# Substitutions in a minibinder against a Mesorhizobium DUF6894 protein

A phenylalanine stood out from a helix of the target, a DUF6894 domain-containing protein from Mesorhizobium, among charged neighbours and beside the edge of a β-sheet. A 77-residue minibinder was modelled against this site. All structures and binding effects here were computed, and none was measured.

Target sequence: MLRFHFDLAYGGDVYHDAMGTALPDVKKAKDRAFEIVSKLVEKKCQDIACTVRDANGKRLMQITVDGDQTQIGTLPNRAR

Starting binder: MKERKKRIYDENGNLIREVTVENPLEVKFDLSDENGWVNIDSKGIVHLYEIVKSKKGIYRHHLELTFDEALEYISSQ

Structure prediction before any mutation:
């Protein structure tokens, strides 16, 4: 297990993930980031960004989302 | 996967090369640090970007994927 941090920005605010989440590997962390962003889009949040970092603070991936995300709001069914 | 085009832009934003990609899962992008990122546009299309720095210059590589293709891409890397 490795520790990953998911720093979020939406609605003009920034949310630092100080605790983080234990996940098996980087691929799982990147998958988690897409899941988080999809949920924020589903909730109609604006100005969405998600930055994935490892335990040392190294950025692994950054996702930004443009406004007017009607296509994303109709995403395929995701397993729950 | 459908055929996709990988586009390469110079540091001034000019498109200098366009390559047809038969399988986008085989294209490597380094999405770590400030050299790579993912953008989801207003139509839900996912854009992969990477800044590639070489002896010849600085270039921006770009690949466009549907959202489902992007999920498959990340899982396959």

Initially, the binder's third strand paired with the target's sheet, Val38 and Ile40 making backbone hydrogen bonds along target Gln62, Thr64 and Asp66. The binder's helix gathered Phe67, Ala70, Leu71 and Ile74 around target Phe34. Every substitution below was made in the binder, on the working design, meaning the best one so far.

## Arg4 to Lys

The Arg4 to Lys design was predicted to bind more tightly than the starting binder and became the working design. Neither side chain on this first strand steadily touched the target. Some contacts were even lost, including the salt bridge from Asp68 to target Arg78, so the interface did not explain the gain.

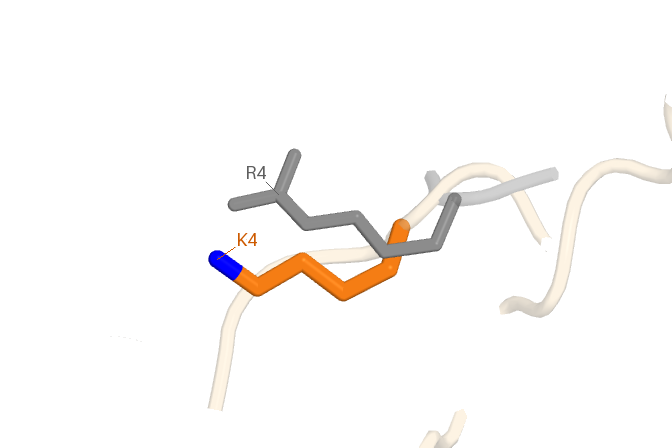
Arg4 to Lys, with the old side chain gray and the new one orange; target residues, blue in close-ups, are too distant to appear. Only one of the repeated predictions is pictured each time, with dashes for its possible hydrogen bonds; a bond that most other predictions lack is treated as absent in the text.

## Tyr9 to His, Gly36 to Ala, Tyr59 to Arg

Together, Tyr9 to His, Gly36 to Ala and Tyr59 to Arg greatly lowered the predicted affinity. Positions 9 and 59 had no lasting target contact. The binder shifted, and position 36, on the pairing strand, exchanged its backbone hydrogen bond to target Arg59 for bonds to target Leu60 and Gln62. No single substitution could be blamed from this design.

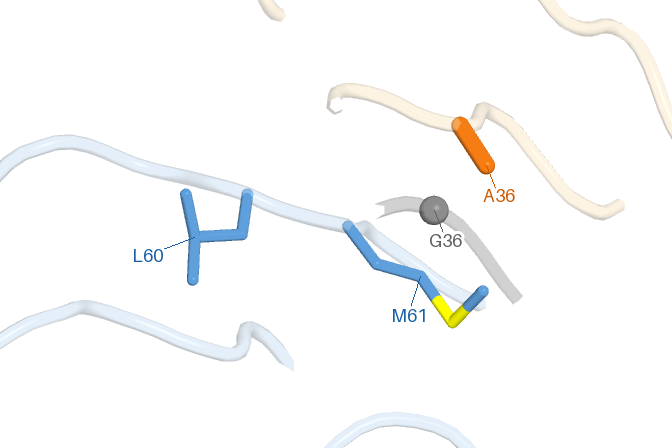
Gly36 to Ala near target Leu60 and Met61, with the old binder laid onto the new pose.

## Glu34 to Phe, Phe67 to Lys, Ala70 to Asn

Combining Glu34 to Phe, Phe67 to Lys and Ala70 to Asn was strongly affinity-reducing in the model, which found no reliable placement for the binder. The loop residue Glu34 had hydrogen-bonded through the backbone to target Arg59, while the other two had rested on target Phe34. Disturbing both regions at once may have been too much.

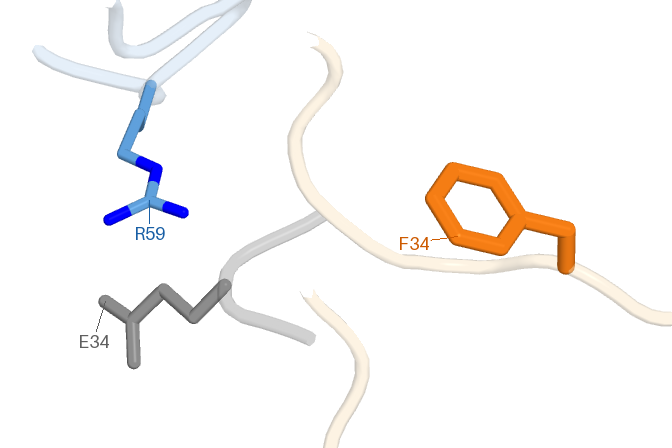
Glu34 to Phe beside target Arg59, superimposed on the earlier pose.

## Ile40 to Val

Carrying Ile40 to Val, the modelled complex appeared less stable than the working design. Valine kept the backbone pairing with target Thr64 and Asp66 and still touched target Val65, but no longer packed against target Ile63. Isoleucine's extra carbon probably helped fill this hydrophobic space.

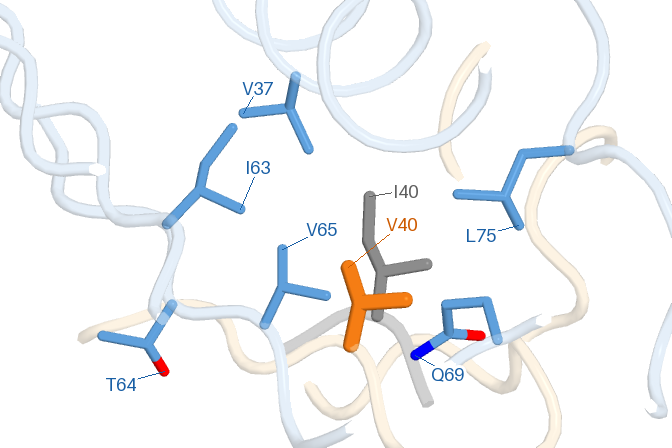
Ile40 to Val among target Val37, Ile63, Val65 and Leu75.

## Leu25 to Glu, Ser32 to Phe, Trp37 to Glu

With Leu25 to Glu, Ser32 to Phe and Trp37 to Glu, the predicted hold was far looser, and no dependable pose emerged. Leu25 had lain off the interface, Ser32 against target Leu60, and Trp37 just within reach of target Arg59 and Gln62. Crowding at position 32 was one possible cause.

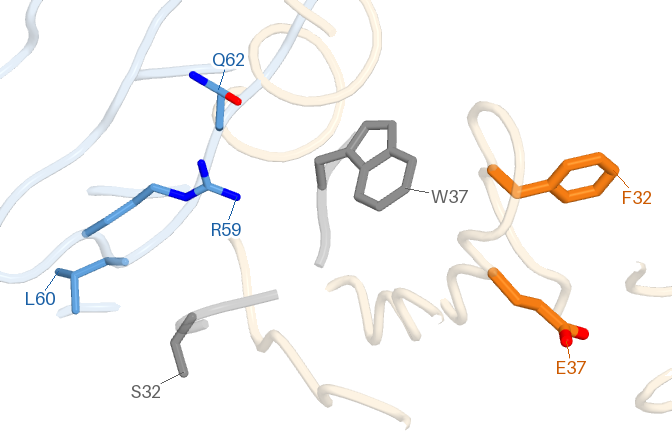
Ser32 to Phe and Trp37 to Glu near target Arg59, Leu60 and Gln62, placed on the earlier pose.

## Lys56 to Asp, Tyr59 to Arg

The design with Lys56 to Asp and Tyr59 to Arg was expected to bind more tightly, and both were carried forward. Neither position, in a loop and the fifth strand respectively, engaged the target, although Ser75 gained a hydrogen bond to target Asp31. Any benefit was presumably indirect and could not be divided between them.

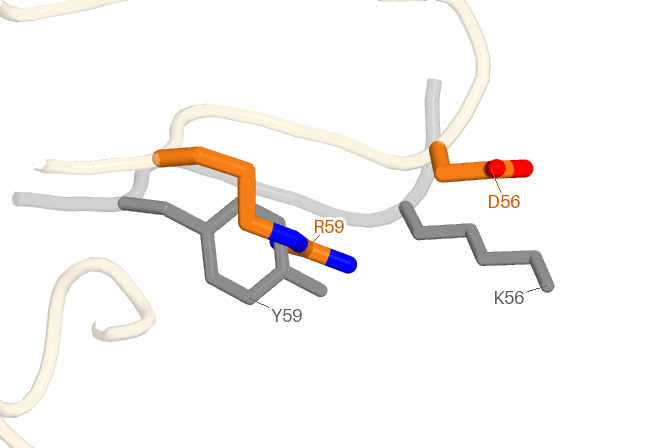
Lys56 to Asp and Tyr59 to Arg, with no target residue close enough to draw.

## Ile58 to Leu

Ile58 to Leu lowered the computed affinity relative to the new working design. Neither isomer on the fifth strand made steady target contact, yet the pose moved, and Ser75 traded its bond to target Asp31 for a backbone bond to target Lys27. The different branching may have altered the binder's own packing.

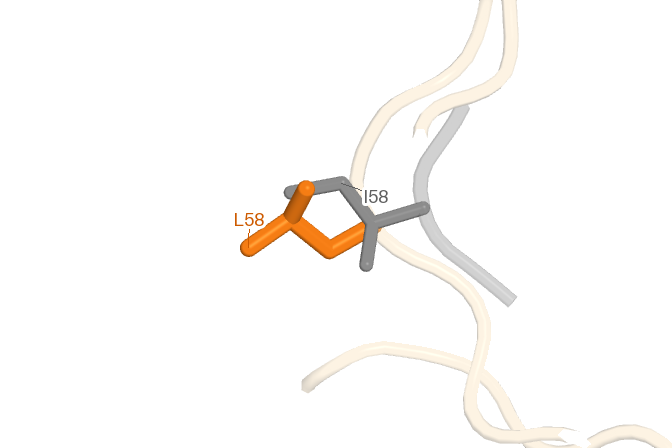
Ile58 to Leu, with no target residue in range.

## Asp33 to Glu, Ile40 to Lys, Phe67 to Ser

Asp33 to Glu, Ile40 to Lys and Phe67 to Ser made a strongly affinity-reducing set in the prediction, leaving no credible pose. Asp33 had made a backbone bond to target Arg59, and Phe67 had covered target Phe34. Lysine at 40 was a plausible culprit, since it put a charge where isoleucine had met target Ile63 and Val65, but it was not tested alone.

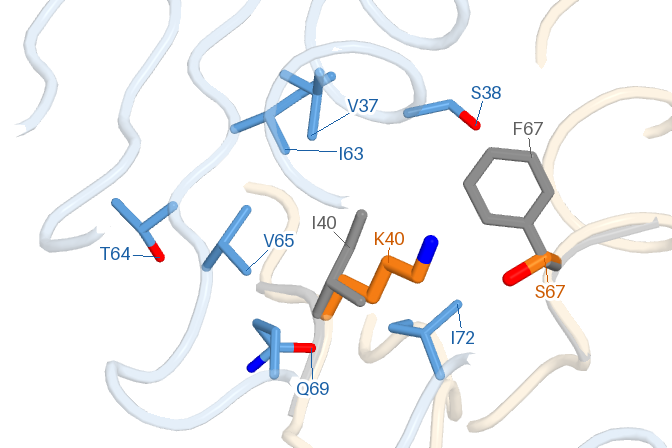
Ile40 to Lys and Phe67 to Ser on the earlier pose, near target Val37, Ser38, Ile63 and Val65.

## Gly36 to Ser, Asn39 to Glu, Lys43 to Asp

The computed complex appeared much less stable with Gly36 to Ser, Asn39 to Glu and Lys43 to Asp. Ser36 kept the backbone bond to target Arg59, and position 43 stayed clear of the target. Asn39 had hydrogen-bonded to target Thr64 and Asp66, whereas glutamate only grazed Thr64 in a shifted pose. Unlike an amide, its carboxylate cannot donate hydrogen bonds, and it may have been repelled by Asp66.

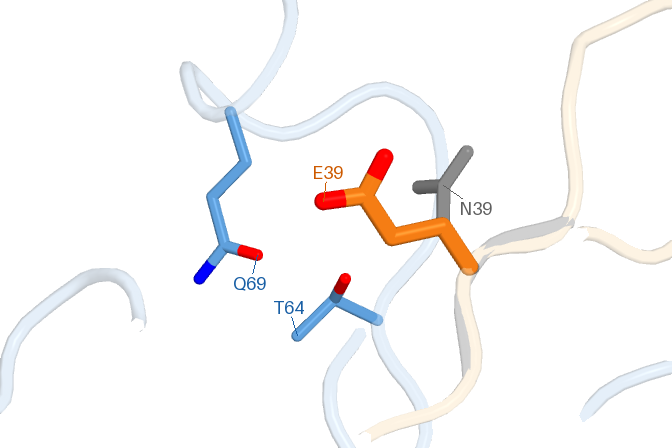
Asn39 to Glu near target Thr64 and Gln69, with the old binder fitted to the new pose.

## Lys43 to Asp

With Lys43 to Asp alone, the predicted hold was looser, though less so than with the preceding trio. This loop position still had no stable target contact, but binder Glu34 lost its salt bridge to target Arg59. The charge reversal might have acted at a distance, as the target's nearby loop is acidic.

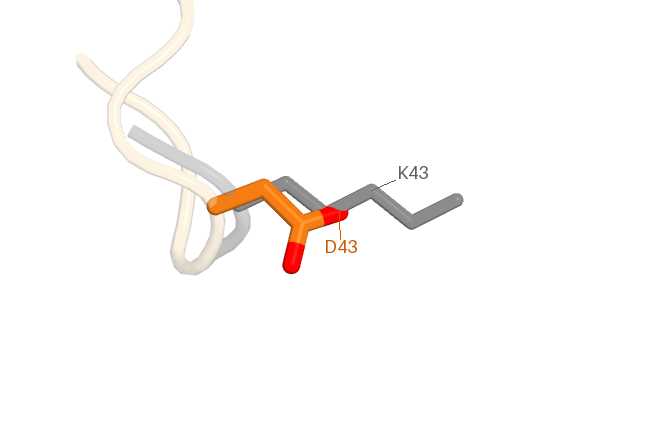
Lys43 to Asp, with the old binder laid onto the new pose and no target residue nearby.

## Phe67 to Lys

The Phe67 to Lys design was predicted to bind less tightly. Phenylalanine had packed against target Phe34, while lysine merely brushed target Ser38. The binder moved, losing the bonds from Asp33 and Glu34 to target Arg59 and the packing of Ile40 on target Val65. In this background, little seemed to compensate for the missing ring.

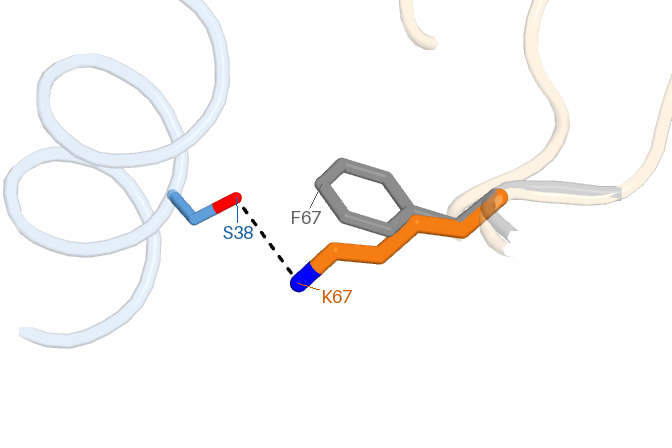
Phe67 to Lys beside target Ser38, with the old binder superimposed on the new pose.

## Asp33 to Leu, Ser42 to Thr, Ser76 to Lys

Asp33 to Leu, Ser42 to Thr and Ser76 to Lys together lowered the modelled affinity sharply. Leu33 lay against target Arg59 and Gln62 without the former backbone bond, Thr42 pressed closer to target Asp66, and position 76 still only skimmed target Lys27. As the pose shifted, Leu31 and Ser32 left target Met61 and Leu60, so the new packing apparently came at a cost.

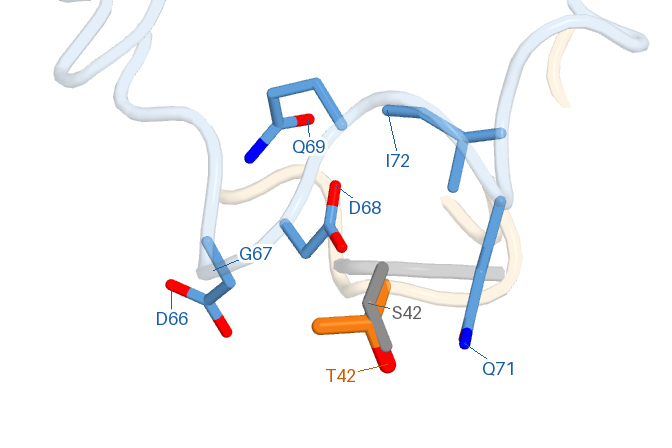
Ser42 to Thr beside target Asp66, Gly67, Asp68 and Gln69.

## Tyr9 to His

Tyr9 to His was strongly affinity-reducing in the calculation, and the binder could not be placed with confidence. Tyr9 had no persistent target contact, so I suspect it supported the fold from the first strand. This substitution may also have accounted for the poor showing of the earlier trio containing it.

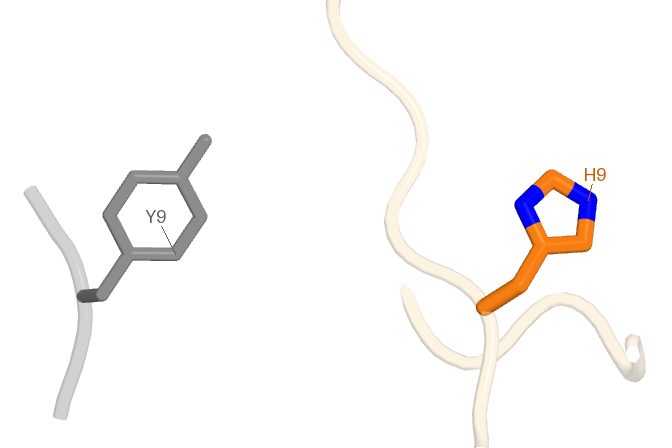
Tyr9 to His on the earlier pose, with no target residue close enough to show.

## Glu34 to Asp, Lys43 to Gln, Ile74 to Tyr

Carrying Glu34 to Asp, Lys43 to Gln and Ile74 to Tyr, the predicted complex appeared far less stable. The shorter aspartate lost the salt bridge to target Arg59, and Gln43 remained off the interface. Tyr74 kept isoleucine's contacts with target Lys30 and Phe34 and also reached target Met61, but the extra reach did not rescue the combination.

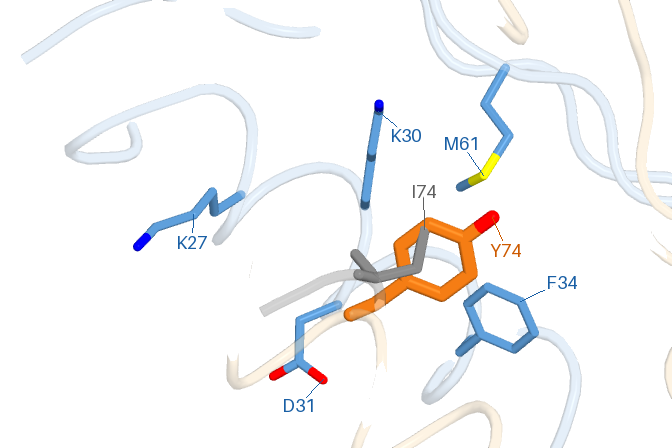
Ile74 to Tyr among target Lys27, Lys30, Asp31, Phe34 and Met61.

## Ile58 to Leu, Phe67 to Lys

With Ile58 to Leu and Phe67 to Lys paired, the computed hold was far looser. Leu58 made no steady contact, and Lys67 gave up target Phe34 for a hydrogen bond to target Ser38. Ile40 reached target Phe34 in the shifted pose, while Ser75 lost target Asp31. The two individually unfavorable changes seemed to compound.

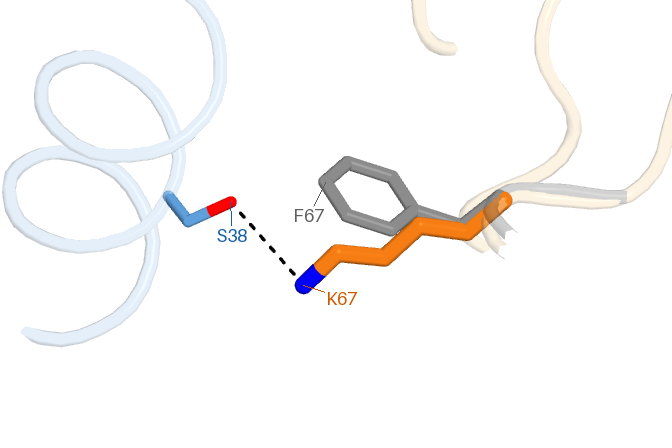
Phe67 to Lys near target Ser38, with the old binder laid onto the new pose.

## Gly36 to Ala, Ile58 to Leu, Phe67 to Lys

The design combining Gly36 to Ala, Ile58 to Leu and Phe67 to Lys was expected to bind more tightly, and it became the working design. Ala36 retained the backbone bond to target Arg59, and Lys67 hardly touched target Ser38. The binder settled differently, bringing Leu58 and Glu11 onto target Ile72 and letting Trp37 hydrogen-bond to target Gln69.

Only Ala36 distinguished this design from the previous one, so it made the difference in this background. Alanine restricts the backbone more than glycine and may have steadied the strand in the new arrangement.

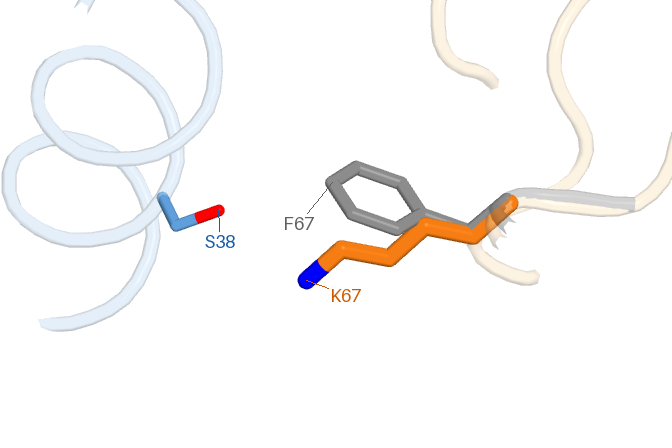
Phe67 to Lys and target Ser38, with the old binder fitted to the new pose.

## Ser32 to Gln, Leu58 to Phe

Ser32 to Gln with Leu58 to Phe greatly lowered the predicted affinity. Gln32 stayed on target Leu60 and added a hydrogen bond to target Lys58, while Phe58 packed on target Ile72 as leucine had. These contacts did not account for the drop.

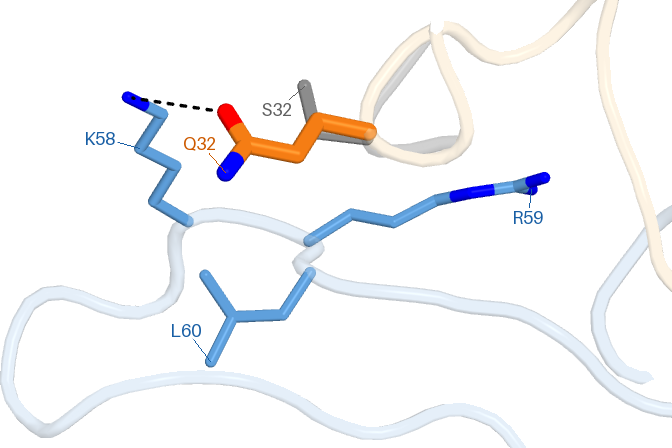
Ser32 to Gln beside target Lys58, Arg59 and Leu60.

## Ser32 to Met

Ser32 to Met was strongly affinity-reducing in the model. Methionine kept serine's contact with target Leu60 and extended to target Lys58. Since phenylalanine and glutamine had also appeared in much weaker predictions, this loop probably needed a small residue to hold its shape.

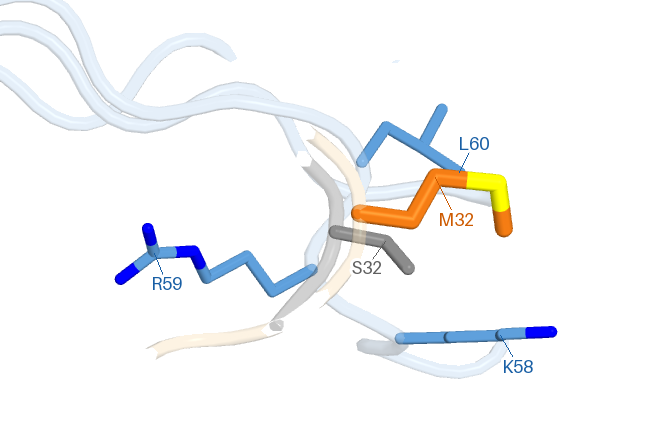
Ser32 to Met beside target Lys58, Arg59 and Leu60.

## What the target wants from a binder

The best design carried Arg4 to Lys, Gly36 to Ala, Lys56 to Asp, Ile58 to Leu, Tyr59 to Arg and Phe67 to Lys. It was predicted to bind far more tightly than the start, with a confidently modelled interface.

Final binder: MKEKKKRIYDENGNLIREVTVENPLEVKFDLSDENAWVNIDSKGIVHLYEIVKSKDGLRRHHLELTKDEALEYISSQ

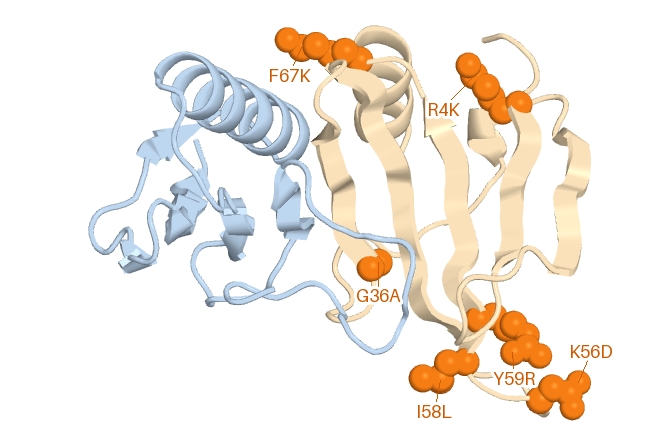
The final complex, with the target pale blue, the binder pale orange and the changed side chains as orange spheres.

The predictions favored a binder strand paired with target Gln62 through Asp66. Hydrophobic Val38 and Ile40 covered target Ile63 and Phe34, with Asn39 hydrogen-bonding between them. On the binder's helix, Leu71 met target Phe34 and Ile74 met target Lys30. Aliphatic Ile51 and Leu58 lay against target Ile72, while Trp37 and Arg60 offered hydrogen bonds around target Gln69. Leu58 and Lys67 were favored only together and alongside Ala36.

The predictions also favored a small residue at binder position 32, tyrosine at 9 and lysine at 43, although the last two lay off the interface. They argued against shortening Ile40 and, less certainly because other substitutions came with them, against a charge at 40 or an acid at 39.